A tryptophan, set just after a proline and a valine where a loop turns into helix, marks this site on the CMP/dCMP-type deaminase domain-containing protein from Hyphomicrobiales. The binder is an antibody Fv. All structures and binding effects described here are computed rather than measured.

Target sequence: MNDTELMALAQRAAGGSPNRVRQVGAAVFLCDGGEPIAACNTFPAGVADLDWRHEGDGRFVWIEHAERNAVYAAARAGRALDGATLATSFFPCIDCARAIVQTGIVRLVTPEPALEDPVWGTAFLRSRVILEEGGVELAFL

Starting Fv: VH: QITLKESGPTLVKPTQTLTLTCTVSGFSLIYSEINWIRQPPGKALEWLGVITNDGDTAYNAAFMSRLTITKDNSKNQVVLTMNNMDPVDTATYYCANSLSDSYLVGFEYWGQGTLVTVSS VL: DIQMTQSPSSLSASVGDRVTITCKASQDISNKLAWYQQKPGKAPKLLIYDASTRLTGVPDRFSGSGYGTDFTFTISSLQPEDIATYFCQQFKKGPLTFGQGTKLEIK

Numbering is sequential along each chain; H: and L: mark heavy- and light-chain residues, and target residues carry no prefix. Initially, H:Glu33 and L:Phe91 meet that tryptophan, Trp120, while both chains surround Pro118. H:Ser28 hydrogen-bonds to Asp57, and heavy-chain aspartates pair with Arg59 and Arg126. Each mutant is compared with its parent, the best design so far.

H:Gly26→Ala with H:Asp101→Phe is predicted to diminish binding greatly. Phenylalanine cannot form the aspartate's salt bridge to Arg59, a plausible cost, but the mutant yields no reliable structure in which to check this.

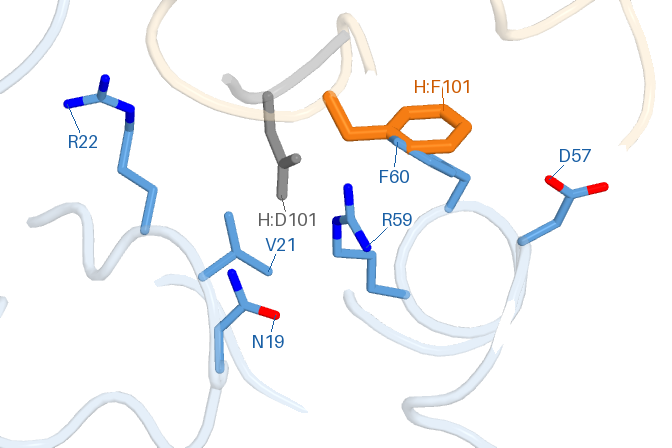
H:Asp101→Phe overlaid on the parent's pose, with the old side chain gray, the new one orange, and target residues including Arg59 and Phe60 blue. Dashes in these pictures mark polar contacts in a single prediction; the description keeps to bonds found in a majority of the models.

H:Ser102→Tyr with L:Phe91→Trp is predicted to boost binding, and both are kept. Where serine only grazed the target, tyrosine lies against Asn19, Arg22, Arg59 and Phe60 and makes hydrogen bonds involving both arginines. The tryptophan adds a hydrogen bond to Asp117. Together these gains apparently outweigh lost polar contacts, including the H:Asp101 salt bridge.

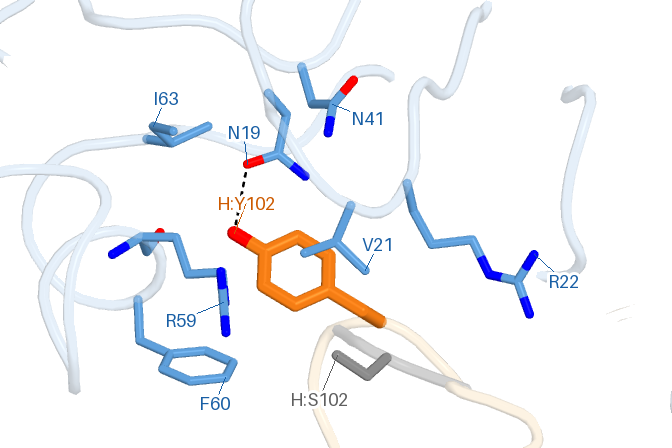
H:Ser102→Tyr near Asn19, Arg22, Arg59 and Phe60, with the old binder overlaid on the new pose.

The mutant carrying H:Asn35→Val and H:Ser98→Thr is predicted to bind more tightly and becomes the parent. Valine makes no lasting target contact, and threonine rests against Trp120 as serine did. These branched residues may act indirectly by shaping the loops, since H:Ser28 regains a hydrogen bond to Asp57 and H:Asp101 its salt bridge.

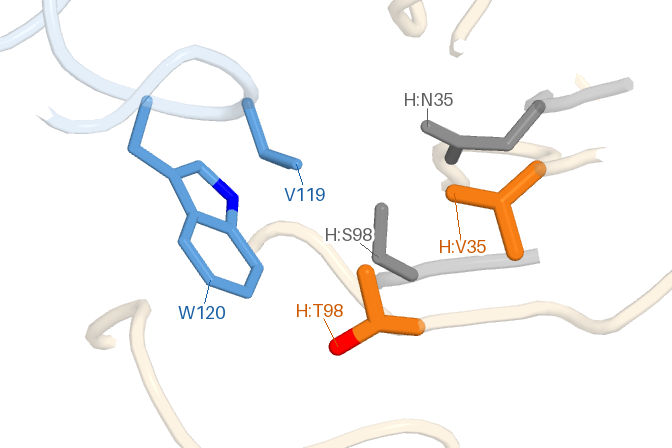
H:Ser98→Thr and H:Asn35→Val with Val119 and Trp120.

H:Asn53→Arg is predicted to stabilize the complex and is retained. The longer side chain brushes Phe60 and Trp120, where asparagine had no steady partner. Such light contact hardly explains the gain, especially as the H:Asp101 salt bridge disappears again.

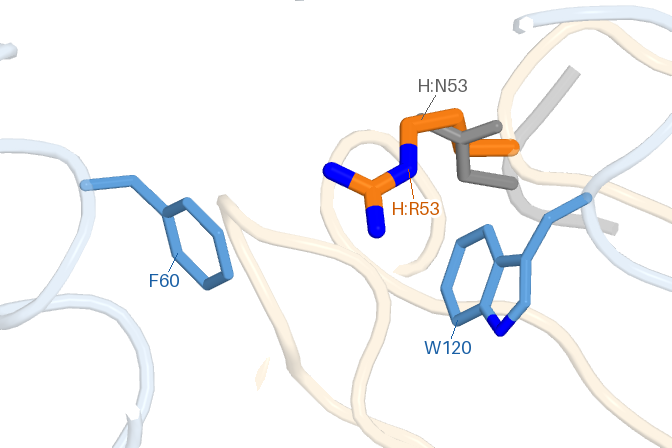
H:Asn53→Arg beside Phe60 and Trp120.

Combining H:Leu104→Phe with L:Trp91→Val is predicted to destabilize the complex severely. H:104 exchanges its Val21 contact and backbone hydrogen bond to Trp120 for contact with Val119, while the small valine loses the tryptophan's hold on Asp117, Val119 and Trp120. Either change could be responsible, and neither is kept.

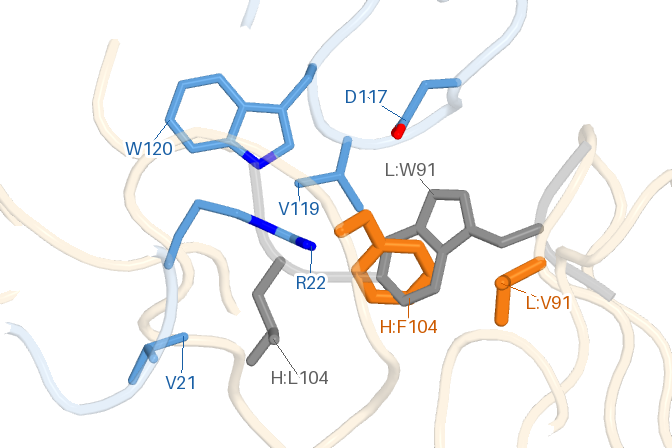
H:Leu104→Phe and L:Trp91→Val among Val21, Asp117, Val119 and Trp120.

L:Lys93→Arg is predicted to leave binding essentially unchanged, so lysine stays. Arginine forms a salt bridge with Glu116, but lysine already places a positive side chain against that residue, perhaps leaving little to gain.

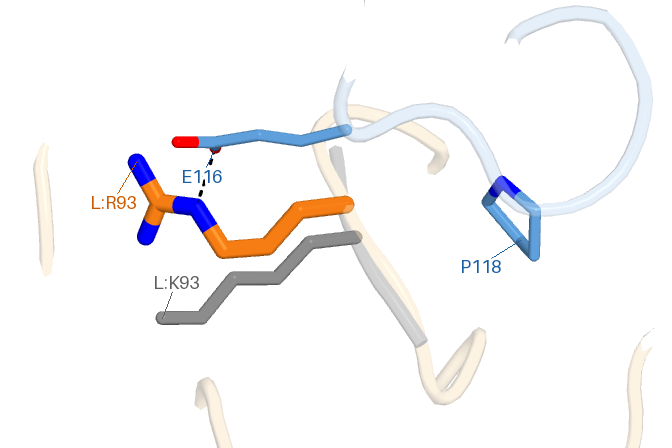
L:Lys93→Arg next to Glu116 and Pro118.

With H:Thr52→Ser and L:Trp91→Phe, the Fv is predicted to bind more weakly. Serine gives up a faint contact with Val119. Phenylalanine, lacking the indole NH, cannot hydrogen-bond to Asp117 and also withdraws from Val119 and Trp120. Backbone hydrogen bonds lost by H:Tyr102 and H:Leu104 suggest a wider disturbance.

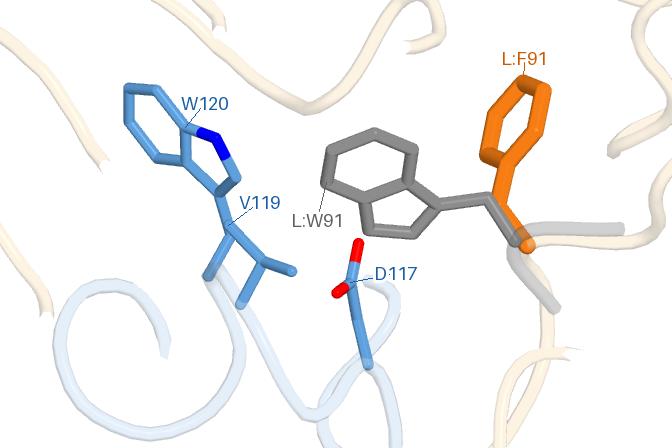
L:Trp91→Phe with Asp117, Val119 and Trp120.

H:Glu33→Phe plus H:Tyr102→His is predicted to diminish binding. Phenylalanine touches the same residues as glutamate. The tyrosine, which in this parent reaches Phe90 and hydrogen-bonds to His65, Glu67 and the Ala66 backbone, gives way to a histidine that contacts only Val24. That retreat is the likelier cause.

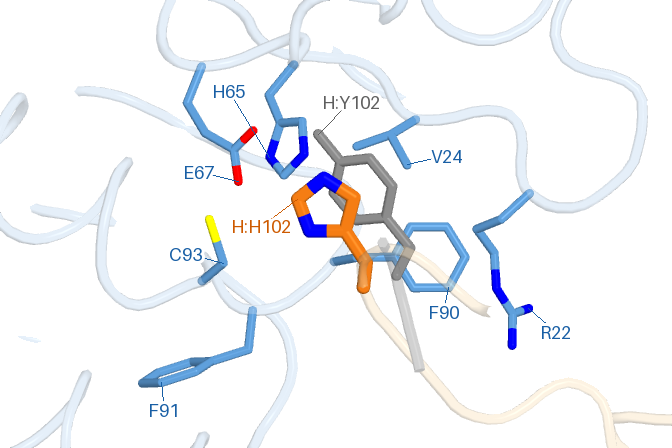
H:Tyr102→His amid Arg22, Val24, His65, Glu67 and Phe90.

The pair H:Ala58→Val and L:Gly94→Leu is predicted to destabilize the complex. Both larger residues meet Pro118, yet contacts shift elsewhere: H:Thr52 gains Val119, H:Val50 loses it, and H:Glu33 leaves Trp120. Extra bulk around the proline may displace the Fv.

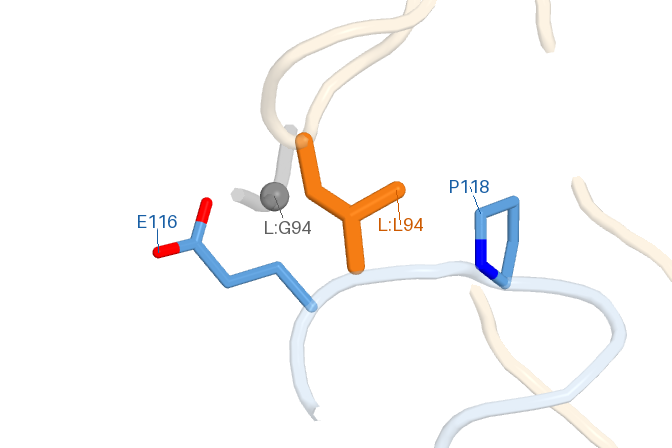
L:Gly94→Leu beside Glu116 and Pro118.

A mutant with H:Gly26→Glu and H:Ser28→Gly is predicted to bind more weakly. The serine's side-chain and backbone hydrogen bonds to Asp57 vanish, and glutamate finds no partner. Its negative charge may also be unwelcome near Asp57.

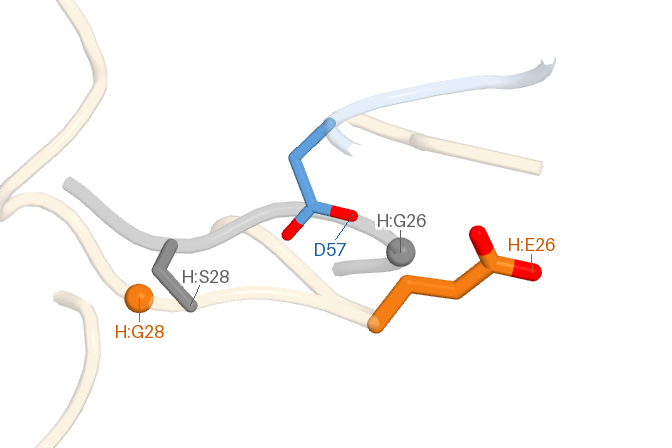
H:Ser28→Gly and H:Gly26→Glu with Asp57.

Together, H:Glu33→Tyr and L:Tyr49→Val are predicted to diminish binding. The new ring at H:33 merely preserves contact with Val119 and Trp120, whereas the framework change removes a hydrogen bond to the Val21 backbone, which a valine side chain cannot supply. Their separate costs are unresolved.

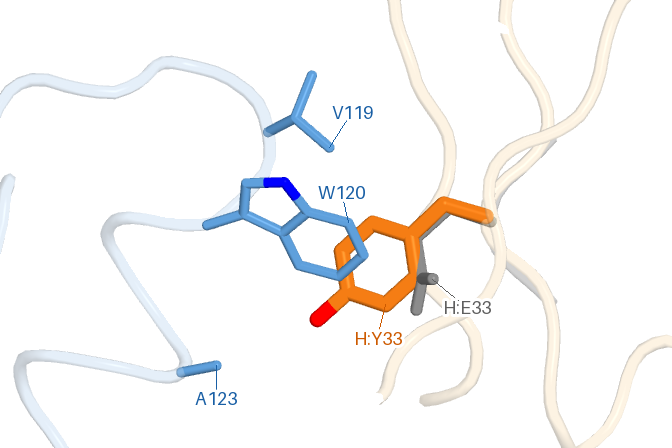
H:Glu33→Tyr near Val119, Trp120 and Ala123.

H:Thr98→Ser with L:Trp91→Val is predicted to stabilize the complex, and this mutant becomes the parent. Locally both lose contact: serine leaves Trp120, and valine only skims Asp117. However, H:Val50 moves from Val119 to Pro118, H:Thr52 settles against Val119 and H:Arg53 against Trp120, suggesting that smaller side chains let the Fv reseat. The earlier setback involving L:Val91 therefore seems to depend on its companions, H:Phe104 or H:Thr98.

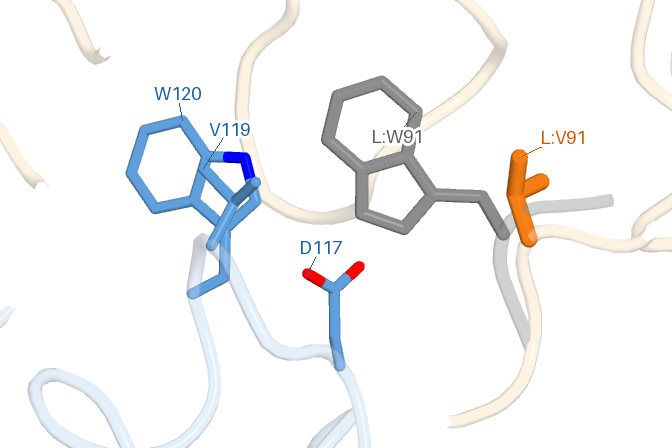
L:Trp91→Val with Asp117, Val119 and Trp120.

Introducing H:Ser28→Phe and H:Leu99→Glu is predicted to diminish binding sharply. Glutamate keeps the backbone hydrogen bond to Arg59 without adding a salt bridge. Phenylalanine forfeits the hydrogen bonds to Asp57, as glycine did, which points to a need for a small polar residue at H:28.

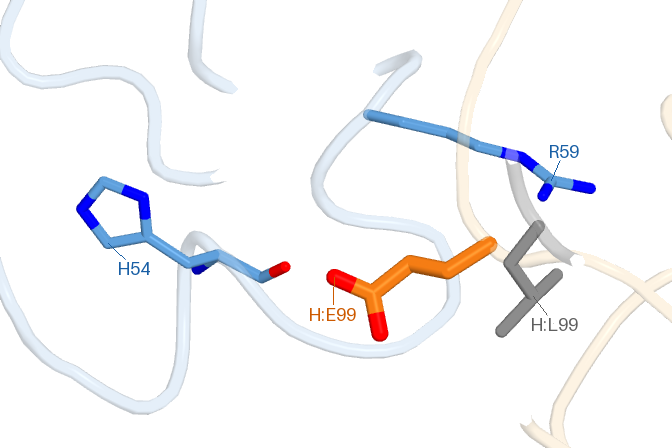
H:Leu99→Glu beside His54 and Arg59.

An Fv bearing H:Ser100→Leu and L:Lys92→Asn is predicted to bind far more weakly. Serine lay at the edge of Arg59 and Trp120; leucine meets Val21 instead, and neighbouring H:Asp101 loses its backbone hydrogen bond to Arg22. Asparagine stays marginal to Glu116 and Asp117, but removing a positive charge near these acids may also hurt.

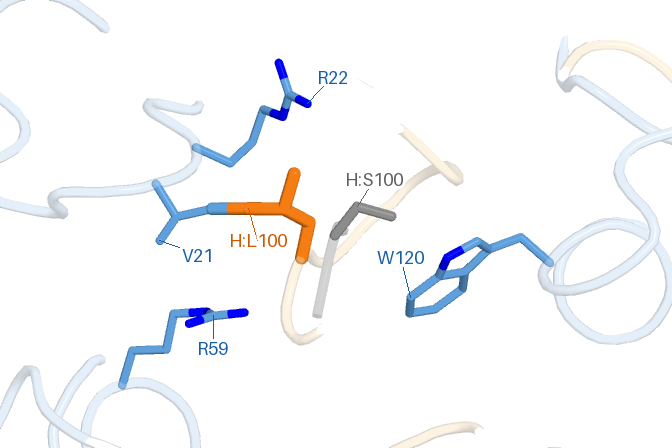
H:Ser100→Leu among Val21, Arg22, Arg59 and Trp120.

H:Asp54→Gln alongside H:Ser100→Trp is predicted to destabilize the complex. Glutamine retains slight contact with Ala123 and Arg126 but lacks a complementary charge. Tryptophan reaches Val21, while the H:Asp101 salt bridge to Arg59, present in this parent, breaks. Bulk at H:100 again appears to unsettle its neighbour.

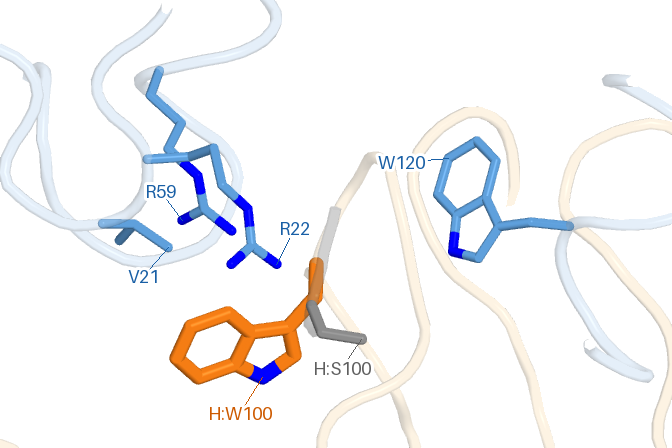
H:Ser100→Trp near Val21, Arg22, Arg59 and Trp120.

H:Gly26→His with H:Thr52→Met is predicted to diminish binding greatly. Histidine makes no stable contact, and methionine touches Val119 as threonine did. H:Trp47 and H:Val50 come away from Pro118 and H:Ser28 loses a hydrogen bond to Asp57, possibly because the larger residues push both regions out of place.

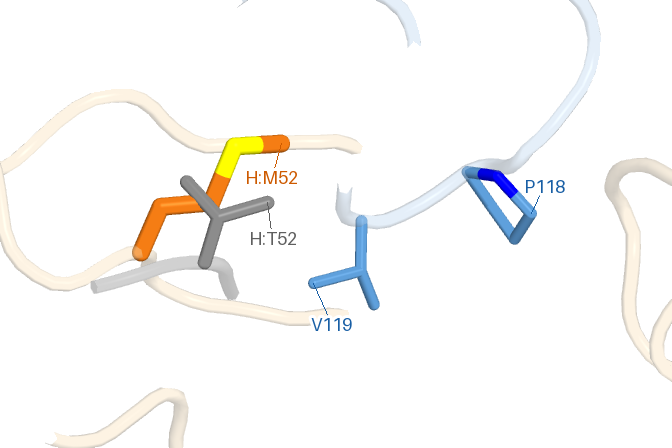
H:Thr52→Met beside Pro118 and Val119.

The best design overall carries H:Asn35→Val, H:Asn53→Arg, H:Ser102→Tyr and L:Phe91→Val, with H:98 back at serine. It is predicted to bind far more tightly than the starting Fv.

Final Fv: VH: QITLKESGPTLVKPTQTLTLTCTVSGFSLIYSEIVWIRQPPGKALEWLGVITRDGDTAYNAAFMSRLTITKDNSKNQVVLTMNNMDPVDTATYYCANSLSDYYLVGFEYWGQGTLVTVSS VL: DIQMTQSPSSLSASVGDRVTITCKASQDISNKLAWYQQKPGKAPKLLIYDASTRLTGVPDRFSGSGYGTDFTFTISSLQPEDIATYFCQQVKKGPLTFGQGTKLEIK

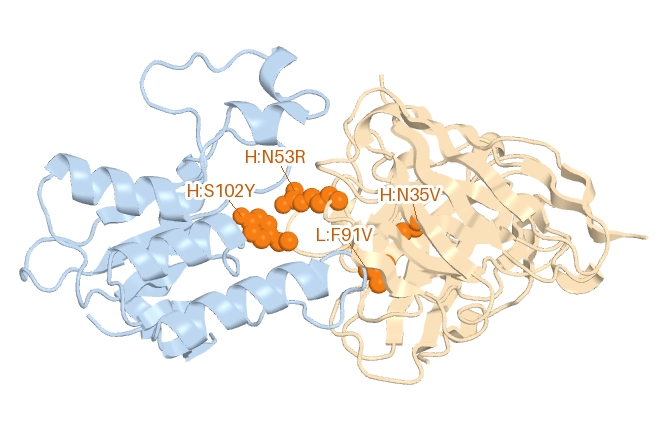
The whole final complex, with the target pale blue, the binder pale orange and side chains that differ from the start as orange spheres.

The predictions favor a binder whose third heavy-chain loop combines aromatic and polar contacts. H:Tyr102 lies against Arg22, Val24, Phe90 and Phe124, H:Tyr103 hydrogen-bonds to Arg22, and H:Asp101 pairs with Arg59. Around Pro118 and Val119 they favor the close fit of H:Trp47, H:Val50, H:Thr52, H:Leu104 and L:Leu96, with a long arginine at H:53 reaching Trp120. Polar partners complete the interface: H:Ser28 for Asp57, H:Asp56 for Arg126, and lysine or arginine at L:93 for Glu116. L:91 accommodates tryptophan or valine, depending on its surroundings.

The predictions disfavor replacing H:Gly26 or H:Ser28, placing aromatic rings at H:33, removing charges that complement the target, and adding bulk at H:100 or around Pro118. These cautions rest on paired changes, so each is an inference, but they suggest that a larger side chain helps only when it preserves the fit of its neighbours.